Side chain edits in a minibinder against nucleoside 2-deoxyribosyltransferase

The surface that this binder covered on nucleoside 2-deoxyribosyltransferase ran from the end of a helix into a loop near the C-terminus, where methionine, isoleucine and leucine side chains lay alongside accessible backbone. It also took in parts of two strands and some neighboring loops bearing aspartates. All structures and binding outcomes described here were computed, and none was measured.

Target sequence: MKIYVVSSWKNVSMVRSLTDYLRRNGHEVDDFTDDSRGRYVFHWSEVGDIQELDAINFLKDRRAQRAFEEDKKWIDWADAVILVLPAGRSAHLEAGYAKGKGKLLVILGEFPKGEFDVMYGFADLLTRDHEEVKRFLKPMCIGLSVCGGGCDSCPAN

Starting binder, 85 residues: GELERLERRLATLVRRAIHAPGKTEDEIVADVRAIGDRFLGDVAPALFRMEARGEITAHERRSAYARYRVSFEVFMRGLRPIIRQ

Backbone model:
């Protein structure tokens, strides 16, 4: 399955660990931190003086537009998107867009008591458990001889 | 369960379609697509019956259907290499 992982830059270590886990289980994975896949990554300070930028003028810069199109391209490429919490507004918009495009949406987080959102109802899976993510995203098998690589079992029994 | 029987039937029909004599690769792909579309058409009412019996919620029904649909599209993307083996 093609998987896109999105989160906060504060979670880079966990995201890379999850990416490696899913790749070992036969998934093609891209994450928002991985520039080895031709992803355009830049710091918004490259656009100019951060104190003079606002949401409207920032998006007029060609570098900001390119970054948006690259992120959207990788979401469009995916079969499933994993939102790893805690995450910011950007990651939540990407998750909502992905579900609206008919992708599978997984939300993975600690989900502490007192923290909730009705819009997490978009998720096909809400979980704290990386193993549950693996099981949920396991591709359907059509007999052993026709299953793609990384399929350990078929749903026949 | 009913879902497991539908999955086994899908596997049988797809295997037969892949090995059908006198078919081109394009014809096999089209036949497997039609089998998968029929399978999804059978899965939907099965999931509704599970919801009606209280075995799953409406949200779980929609998520299960989405999972079947995406899984079949992933399978279709890898189908031509399998035919060529």
């Amino acid at each position: 399955m093609k998987i896109y992982v999105v989160s906060s830059w504060k979670n880079v270590s966990m995201v890379r660990s999850l990416t490696d886990y899913l790749r070992r289980n036969g998934h093609e994975v891209d994450d928002f931190t991985d520039d080895s896949r031709g992803r355009y990554v830049f710091h918004w300070s490259e656009v100019g003086d951060i104190q003079e930028l606002d949401a409207i003028n920032f998006l007029k810069d060609r570098r900001a537009q390119r970054a948006f199109e690259e992120d959207k391209k990788w979401i469009d490429w995916a079969d499933a998107v994993i939102l790893v919490l805690p995450a910011g507004r950007s990651a939540h918009l990407e998750a909502g867009y992905a579900k609206g495009k008919g992708k599978l949406l997984v939300i993975l987080g600690e989900f502490p008591k007192g923290e909730f959102d009705v819009m997490y109802g978009f998720a096909d899976l809400l979980t704290r458990d990386h193993e549950e993510v693996k099981r949920f995203l396991k591709p359907m098998c059509i007999g052993l001889s026709v299953c793609g690589g990384g399929c350990d079992s078929c749903p026949a029994n | 369960g009913e879902l497991e029987r539908l999955e086994r039937r899908l596997a049988t029909l797809v295997r037969r379609a892949i090995h059908a004599p006198g078919k081109t690769e394009d014809e096999i792909v089209a036949d497997v697509r039609a089998i998968g579309d029929r399978f999804l058409g059978d899965v939907a009412p099965a999931l509704f019956r599970m919801e009606a019996r209280g075995e799953i919620t409406a949200h779980e029904r929609r998520s299960a259907y989405a999972r079947y649909r995406v899984s079949f599209e992933v399978f279709m993307r890898g189908l031509r290499p399998i035919i060529r083996q």

In the starting model, the binder's third helix supplied most of the interface, and its first helix added nonpolar contacts with target Met140 and Ile142. Each trial was made on the best design so far and compared with it.

Trial 1. Binder Ser63 went to Asp and Arg67 to Asn, both on helix 3. The serine had hydrogen bonded to target Asp124, and the arginine to the backbone of target Arg135 and Phe136. Of the two designs, the starting one was predicted to be the better binder by far, and it was kept. The variant could not be placed reliably on the target, so it had no contacts to interpret. Setting one aspartate against another could have caused repulsion, and asparagine may have been too short to reach the backbone, but the two effects could not be separated.

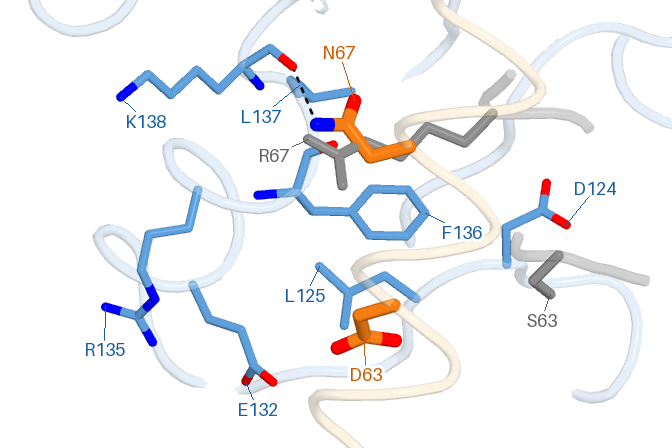
Ser63 to Asp and Arg67 to Asn near target Asp124, Arg135 and Phe136, with old side chains gray, new ones orange and target residues blue. Here and below, any dashes link polar atoms that lie close in one sampled model; the discussion ignores those that don't recur across predictions.

Trial 2. Binder Leu10 went to Ile on helix 1, and Ile82 to Tyr on helix 3. Leu10 had rested against target Met140 and Ile142, and Ile82 against Val146. Following these edits, the complex showed essentially unchanged predicted binding, and neither was kept. Ile10 touched only Ile142, Tyr82 stayed on Val146, and binder Arg67 gained a hydrogen bond to the backbone of target Lys138. Both positions appeared to allow some variety in shape.

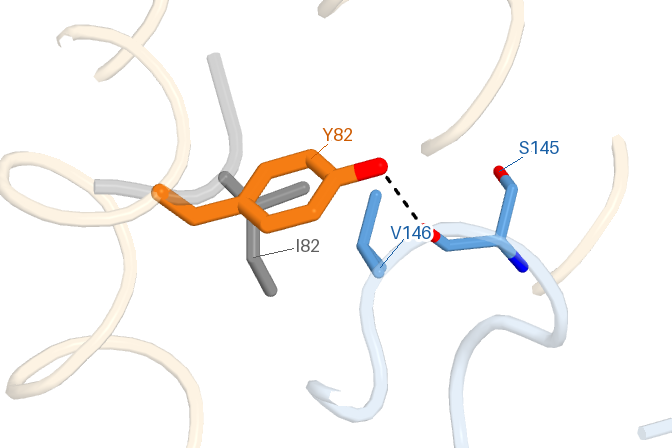
Ile82 to Tyr beside target Ser145 and Val146.

Trial 3. Binder Glu7, which only grazed target Pro155 from helix 1, went to Leu. The edit seemed not to matter for predicted binding and was left behind. Leucine did settle against the proline, but a small nonpolar contact there was probably worth little.

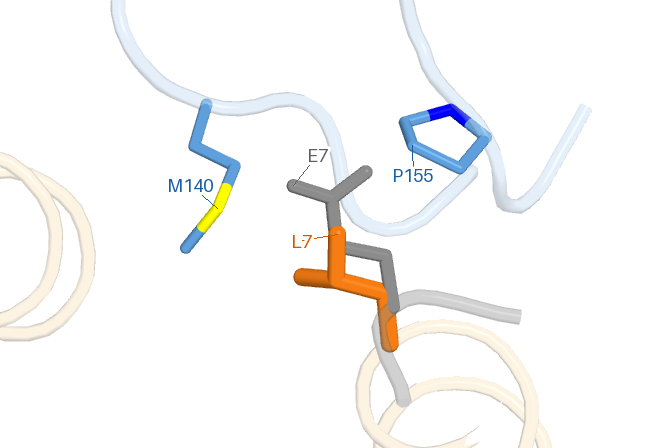
Glu7 to Leu with target Met140 and Pro155.

Trial 4. Binder His59 went to Glu on helix 3. The histidine had hydrogen bonded to the backbone of target Gly121 and Ala123. Between this variant and the best design so far, the prediction favored the existing design. Glu59 found no lasting contact, and a new one between binder Val70 and target Met1 did not compensate. Histidine can donate a hydrogen bond to a backbone carbonyl and a charged glutamate cannot, which likely explained the loss.

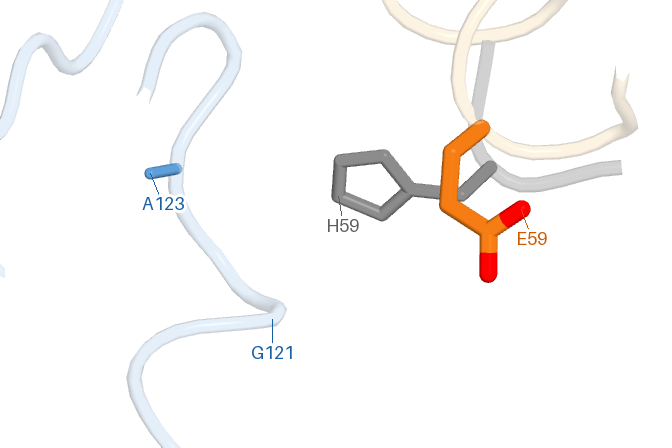
His59 to Glu beside target Gly121 and Ala123.

Trial 5. Binder His59 went to Tyr and Ile82 to Gln, replacing the partner of target Gly121 and Ala123 and a neighbor of target Val146. After these edits, modelled binding was about the same, so the starting design stayed. Tyr59 hydrogen bonded to the backbone of target Ala123 and Leu125, while Gln82 merely brushed Ser145. Binder Ser63 lost its bond to Asp124, and Arg67 gained one to the Lys138 backbone. Tyrosine is also an aromatic hydrogen bond donor, which may have let it stand in for histidine.

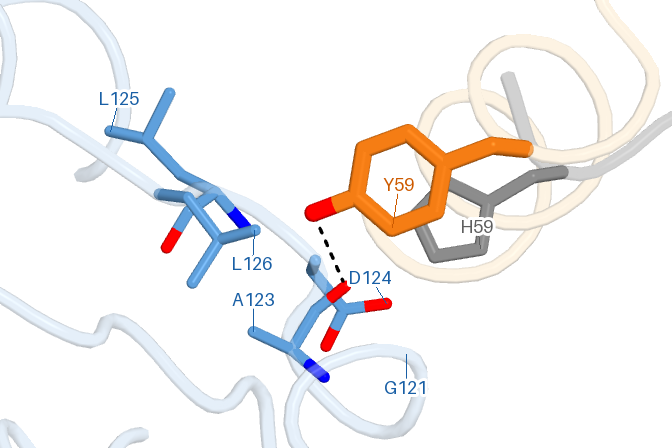
His59 to Tyr with target Gly121, Ala123, Asp124 and Leu125.

Trial 6. Binder Val74 went to Thr and Arg77 to Met, both on helix 3. The valine had touched target Met1 and Asp79, and the arginine had formed a salt bridge with Asp79 while lying against the like-charged Lys2. The pair seemed to hurt predicted binding and was dropped. Thr74 hydrogen bonded to Asp79 but left Met1, and Met77 hardly reached Lys2. The salt bridge and nonpolar contact together were probably worth more than the new bond and the relief from repulsion.

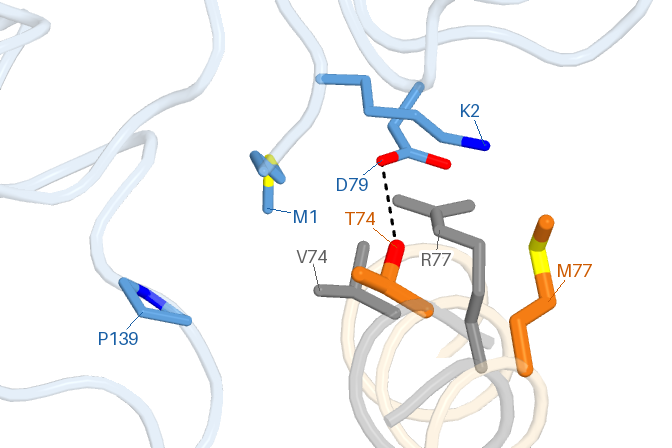
Val74 to Thr and Arg77 to Met near target Met1, Lys2 and Asp79.

Trial 7. Binder Arg8 went to Met on helix 1, and Phe75 to Thr on helix 3. Arg8 had no consistent partner, whereas Phe75 lay against target Ile142 and Val146. Neither the variant nor the best design so far was predicted to bind better, and the edits were not kept. Thr75 retained only Ile142, Met8 reached target Pro155, and binder Arg67 bonded to the Lys138 backbone. Either the ring was dispensable or the gains offset its loss.

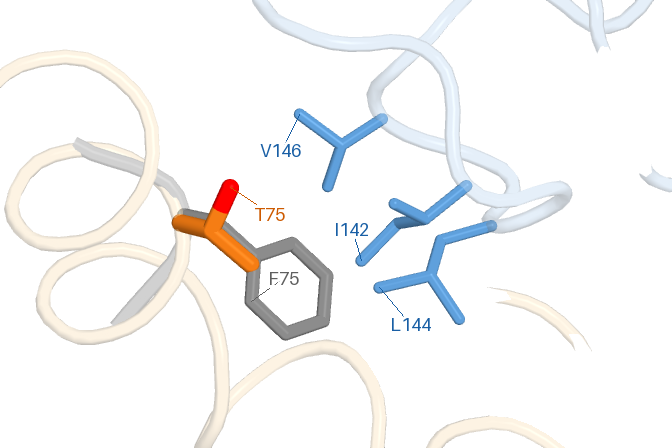
Phe75 to Thr with target Ile142, Leu144 and Val146.

Trial 8. Binder Phe75 and Arg77 both went to Asp. The first had contacted target Ile142 and Val146, and the second had paired with Asp79. Following the edits, the complex showed impaired predicted binding, and they were discarded. Asp75 sat against target Ile142 and Leu144, Asp77 lay close to Asp79, and binder Phe72 picked up Ile142. A salt bridge had become a like-charge pair and a carboxylate faced greasy side chains, either of which could have been costly.

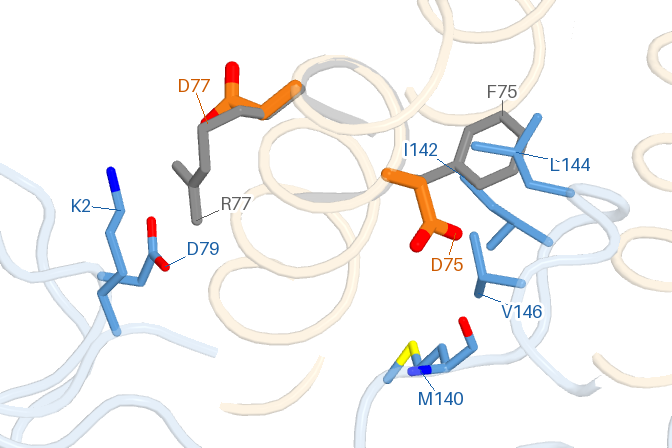
Phe75 to Asp and Arg77 to Asp near target Lys2, Asp79, Ile142 and Leu144.

Trial 9. Binder Tyr68 and Ser71, both touching target Met140 from helix 3, went to Glu. In the prediction this seemed to hurt binding, so the starting design remained. Glu71 stayed against Met140, but Glu68 scarcely met it. Binder Arg67 lost its bond to the Phe136 backbone, although Arg15 gained contacts with target Ile142 and Leu144. Acidic groups were probably poorly suited to a patch made of methionine and backbone carbonyls.

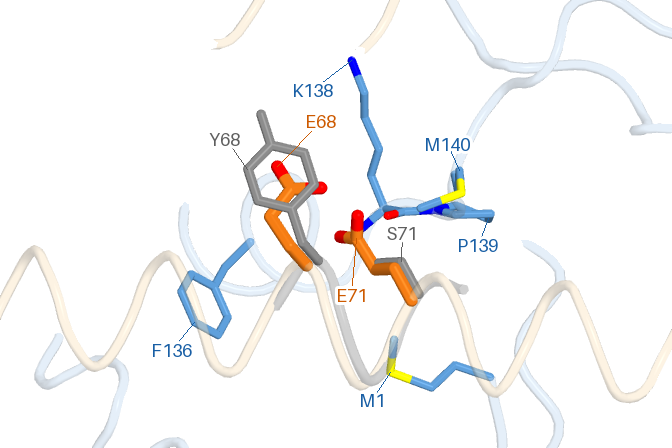
Tyr68 to Glu and Ser71 to Glu around target Phe136, Lys138, Pro139 and Met140.

Trial 10. Binder Glu7 went to Thr and Ser63 to Glu. Glu7 had skimmed target Pro155, and Ser63 had hydrogen bonded to Asp124. Of the two designs, the best so far was the better predicted binder by a wide margin. The variant shifted on the target, with Thr7 against Pro155 and Glu63 just brushing Leu125. His59 lost its backbone bonds and Arg67 its bond to Phe136, while new salt bridges joined binder Arg67 to target Glu132 and binder Arg69 to Asp124. Since position 7 had tolerated an earlier change, repulsion between Glu63 and Asp124 was the likelier cause, though it was not tested alone.

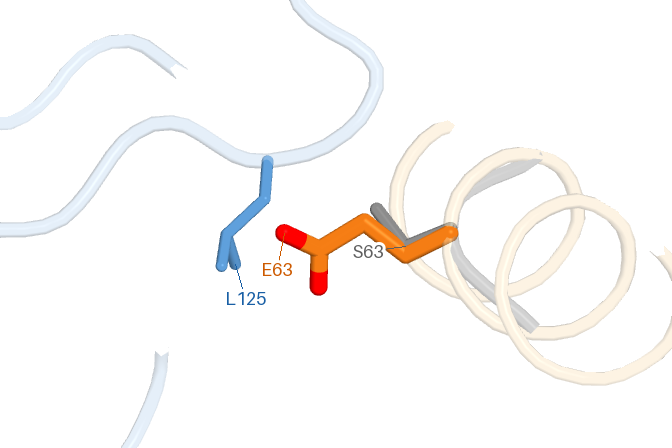
Ser63 to Glu near target Leu125, with the earlier binder superimposed on the variant's pose.

Trial 11. Binder His59 went to Tyr and Val70 to Leu. His59 had bonded to the backbone of target Gly121 and Ala123, and Val70, midway along helix 3, had fitted against Asp79 and Leu104. With these edits, predicted binding was severely impaired, and both were dropped. No trustworthy arrangement of the complex emerged. Tyr59 had been tolerated in trial 5, so crowding by the larger leucine was a reasonable suspicion, but an effect of the combination remained possible.

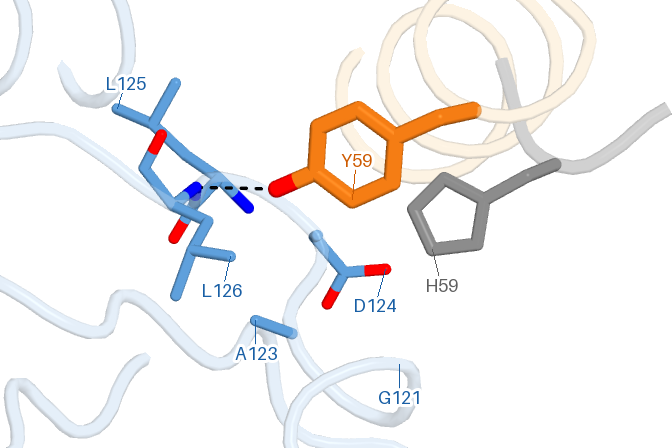
His59 to Tyr shown with target Gly121, Ala123, Asp124 and Leu125.

Trial 12. Binder Arg67 went to Tyr. The arginine had leaned on target Phe136 and hydrogen bonded to the backbone there and at Arg135. The edit seemed to help predicted binding, and this variant became the best design so far. Tyr67 lay against target Leu104 and Lys138 and bonded to the backbone of Lys138 and Met140. Its ring probably covered nonpolar surface while its hydroxyl engaged the loop.

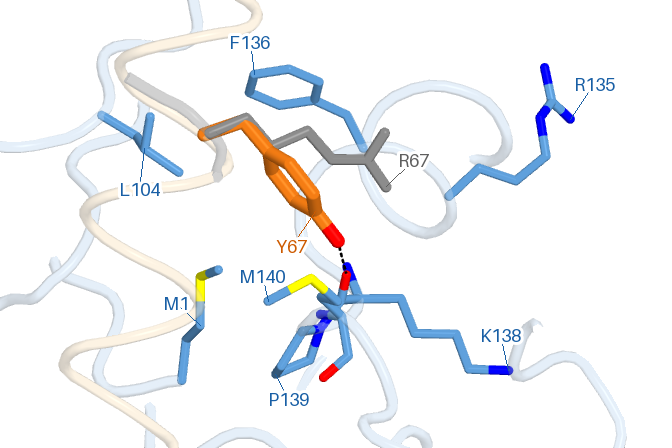
Arg67 to Tyr among target Leu104, Arg135, Phe136, Lys138 and Met140.

Trial 13. Binder Tyr67 went back to Arg, and Ser71 went to Arg. Tyr67 had bonded to the backbone of target Lys138 and Met140, and in that design Ser71 also bonded to the Met140 backbone. Of the two designs, the variant was the better predicted binder, and it was carried forward. Arg67 recovered its original contacts, while Arg71 lay along Met140 and hydrogen bonded to the backbone of Lys138 and Pro139. Binder Arg15 engaged target Ile142 and Leu144, and binder Phe72 met Met140 as Phe39 and Tyr68 left it. Arg71 was now the only difference from the start, so the gain over that design belonged to it. Its reach likely let the binder hold the loop while Arg67 held the adjoining helix end.

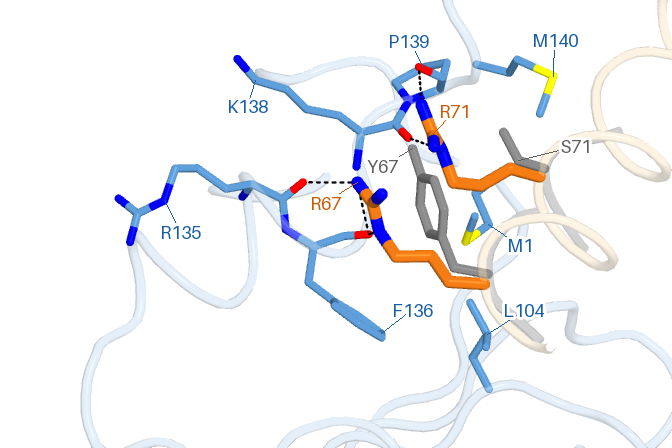
Tyr67 to Arg and Ser71 to Arg along target Arg135, Phe136, Lys138, Pro139 and Met140.

Trial 14. Binder Phe39 went to Asn on helix 2, and Phe72 to Trp on helix 3. Phe39 had only a glancing contact with target Met140, whereas Phe72 rested on it. Following these edits, the complex showed improved predicted binding, and both were kept. Asn39 made no persistent contact, Trp72 stayed on Met140, and binder Glu7 and Tyr68 joined it there. The larger ring may have helped enclose the methionine, but neither edit was tried alone.

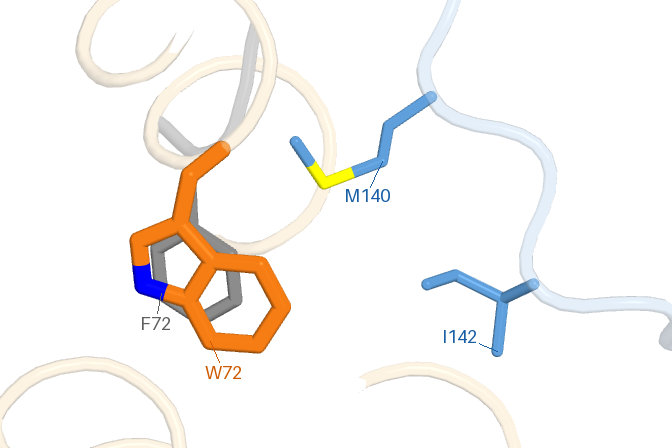
Phe72 to Trp beside target Met140 and Ile142.

Trial 15. Binder Gln85, the last residue of the chain, went to Leu. It had been in faint contact with target Val146. The edit seemed to make no difference to computed binding and was not retained. Leucine made fuller contact with the valine, but a chain end is often mobile and may have gained little from it.

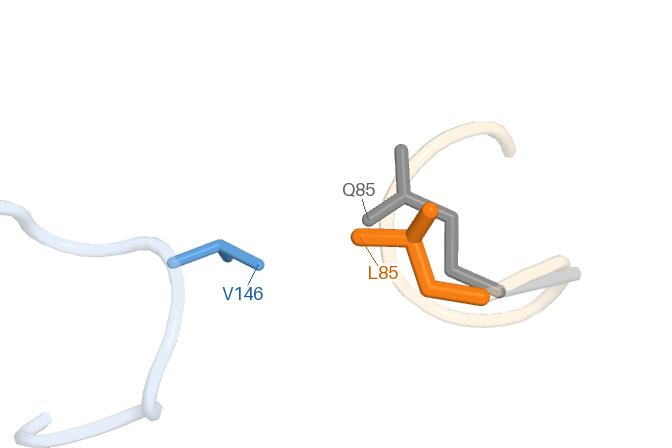
Gln85 to Leu next to target Val146.

Trial 16. Binder Val70, seated against target Asp79 and Leu104, went to Trp. Between the variant and the best design so far, the latter was predicted to bind far better. Tryptophan kept both partners and also reached target Met1, Ala80 and Leu137. However, binder Arg69 lost its bond to the Gly102 backbone, and Arg8 left Pro155. The bulky ring probably wedged the surfaces out of their close fit, in line with the suspicion about leucine in trial 11.

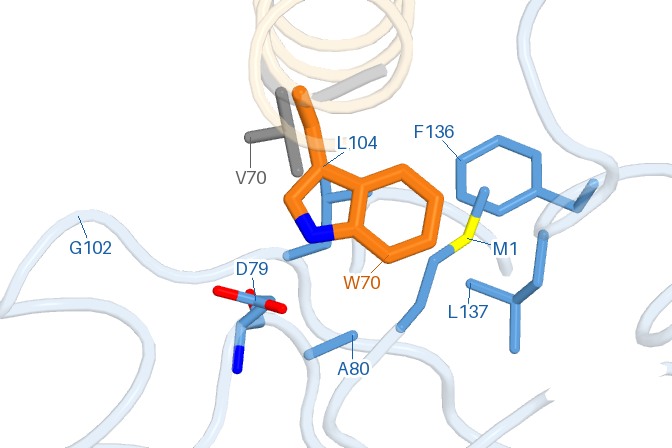
Val70 to Trp among target Met1, Asp79, Ala80, Leu104 and Leu137.

Trial 17. Binder Arg71 went to Asn and Trp72 to Met. Both had lain against target Met140, with Arg71 also bonding to the backbone of Lys138 and Pro139. After the edits, modelled binding was greatly impaired, and neither was kept. Asn71 touched Pro139 and Met140 but bonded only to the Met140 backbone, and Met72 just grazed Ile142. Binder Glu7 and Leu10 lost Met140, and Arg15 lost its bond to Ile142. The smaller pair apparently loosened both the hold on the loop and the enclosure of the methionine.

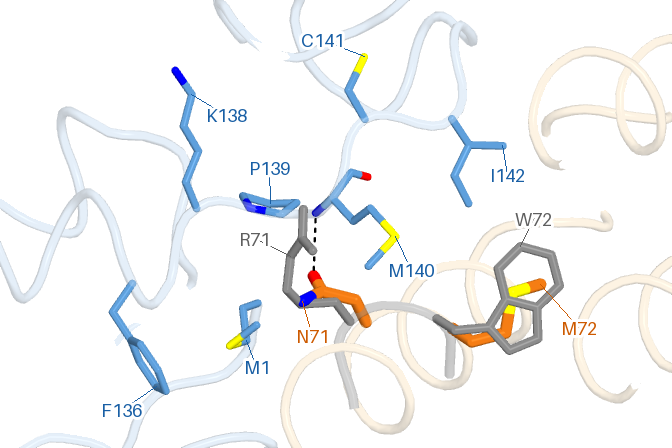
Arg71 to Asn and Trp72 to Met with target Lys138, Pro139, Met140 and Ile142.

Trial 18. Binder Ser63, the hydrogen bond partner of target Asp124, went to Lys. The edit seemed to hurt predicted binding and was dropped. Lysine touched Asp124 without forming a salt bridge, bonded instead to the backbone of target Gly121 and Phe122, and came near the like-charged Lys99. Binder His59 lost its bond to Ala123. The long side chain probably overshot the aspartate and disturbed its own neighbor.

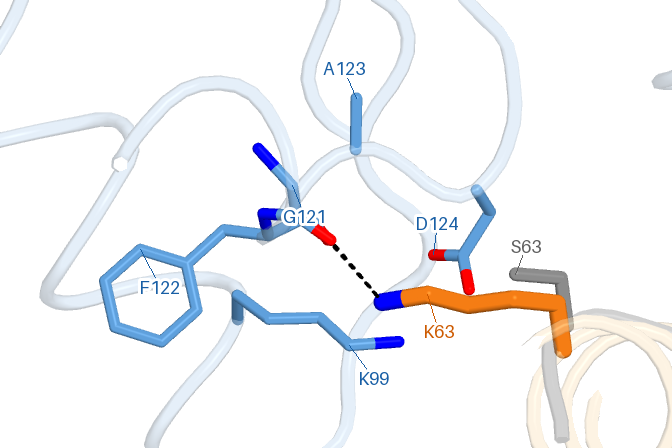
Ser63 to Lys near target Lys99, Gly121, Phe122, Ala123 and Asp124.

The best design overall came from trial 14. It carried Phe39 to Asn, Ser71 to Arg and Phe72 to Trp, had a confidently modelled interface, and was predicted to bind far better than the start.

Final sequence: GELERLERRLATLVRRAIHAPGKTEDEIVADVRAIGDRNLGDVAPALFRMEARGEITAHERRSAYARYRVRWEVFMRGLRPIIRQ

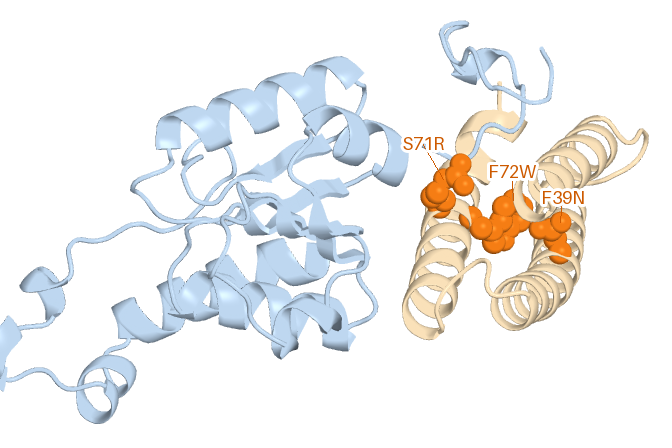
The whole final complex, with the target pale blue, the binder pale orange and the side chains that differ from the start as orange spheres.

For this target, the predictions favored long hydrogen bond donors facing the backbone from Arg135 to Pro139, best supplied by arginines at binder positions 67 and 71. They also favored surrounding target Met140 with binder side chains, including Tyr68 and Trp72, the latter introduced together with Asn39. Elsewhere on helix 3, they supported a ring that can donate a hydrogen bond at 59, a small neutral serine at 63, a compact valine at 70, and Val74 with Arg77 beside target Asp79.

The predictions went against extra bulk at binder position 70, lysine at 63, and shrinking 71 and 72 together. Every variant that added an acidic residue to the contact face of helix 3 also fared worse. Extra nonpolar contact with target Pro155 or Val146 brought no predicted benefit.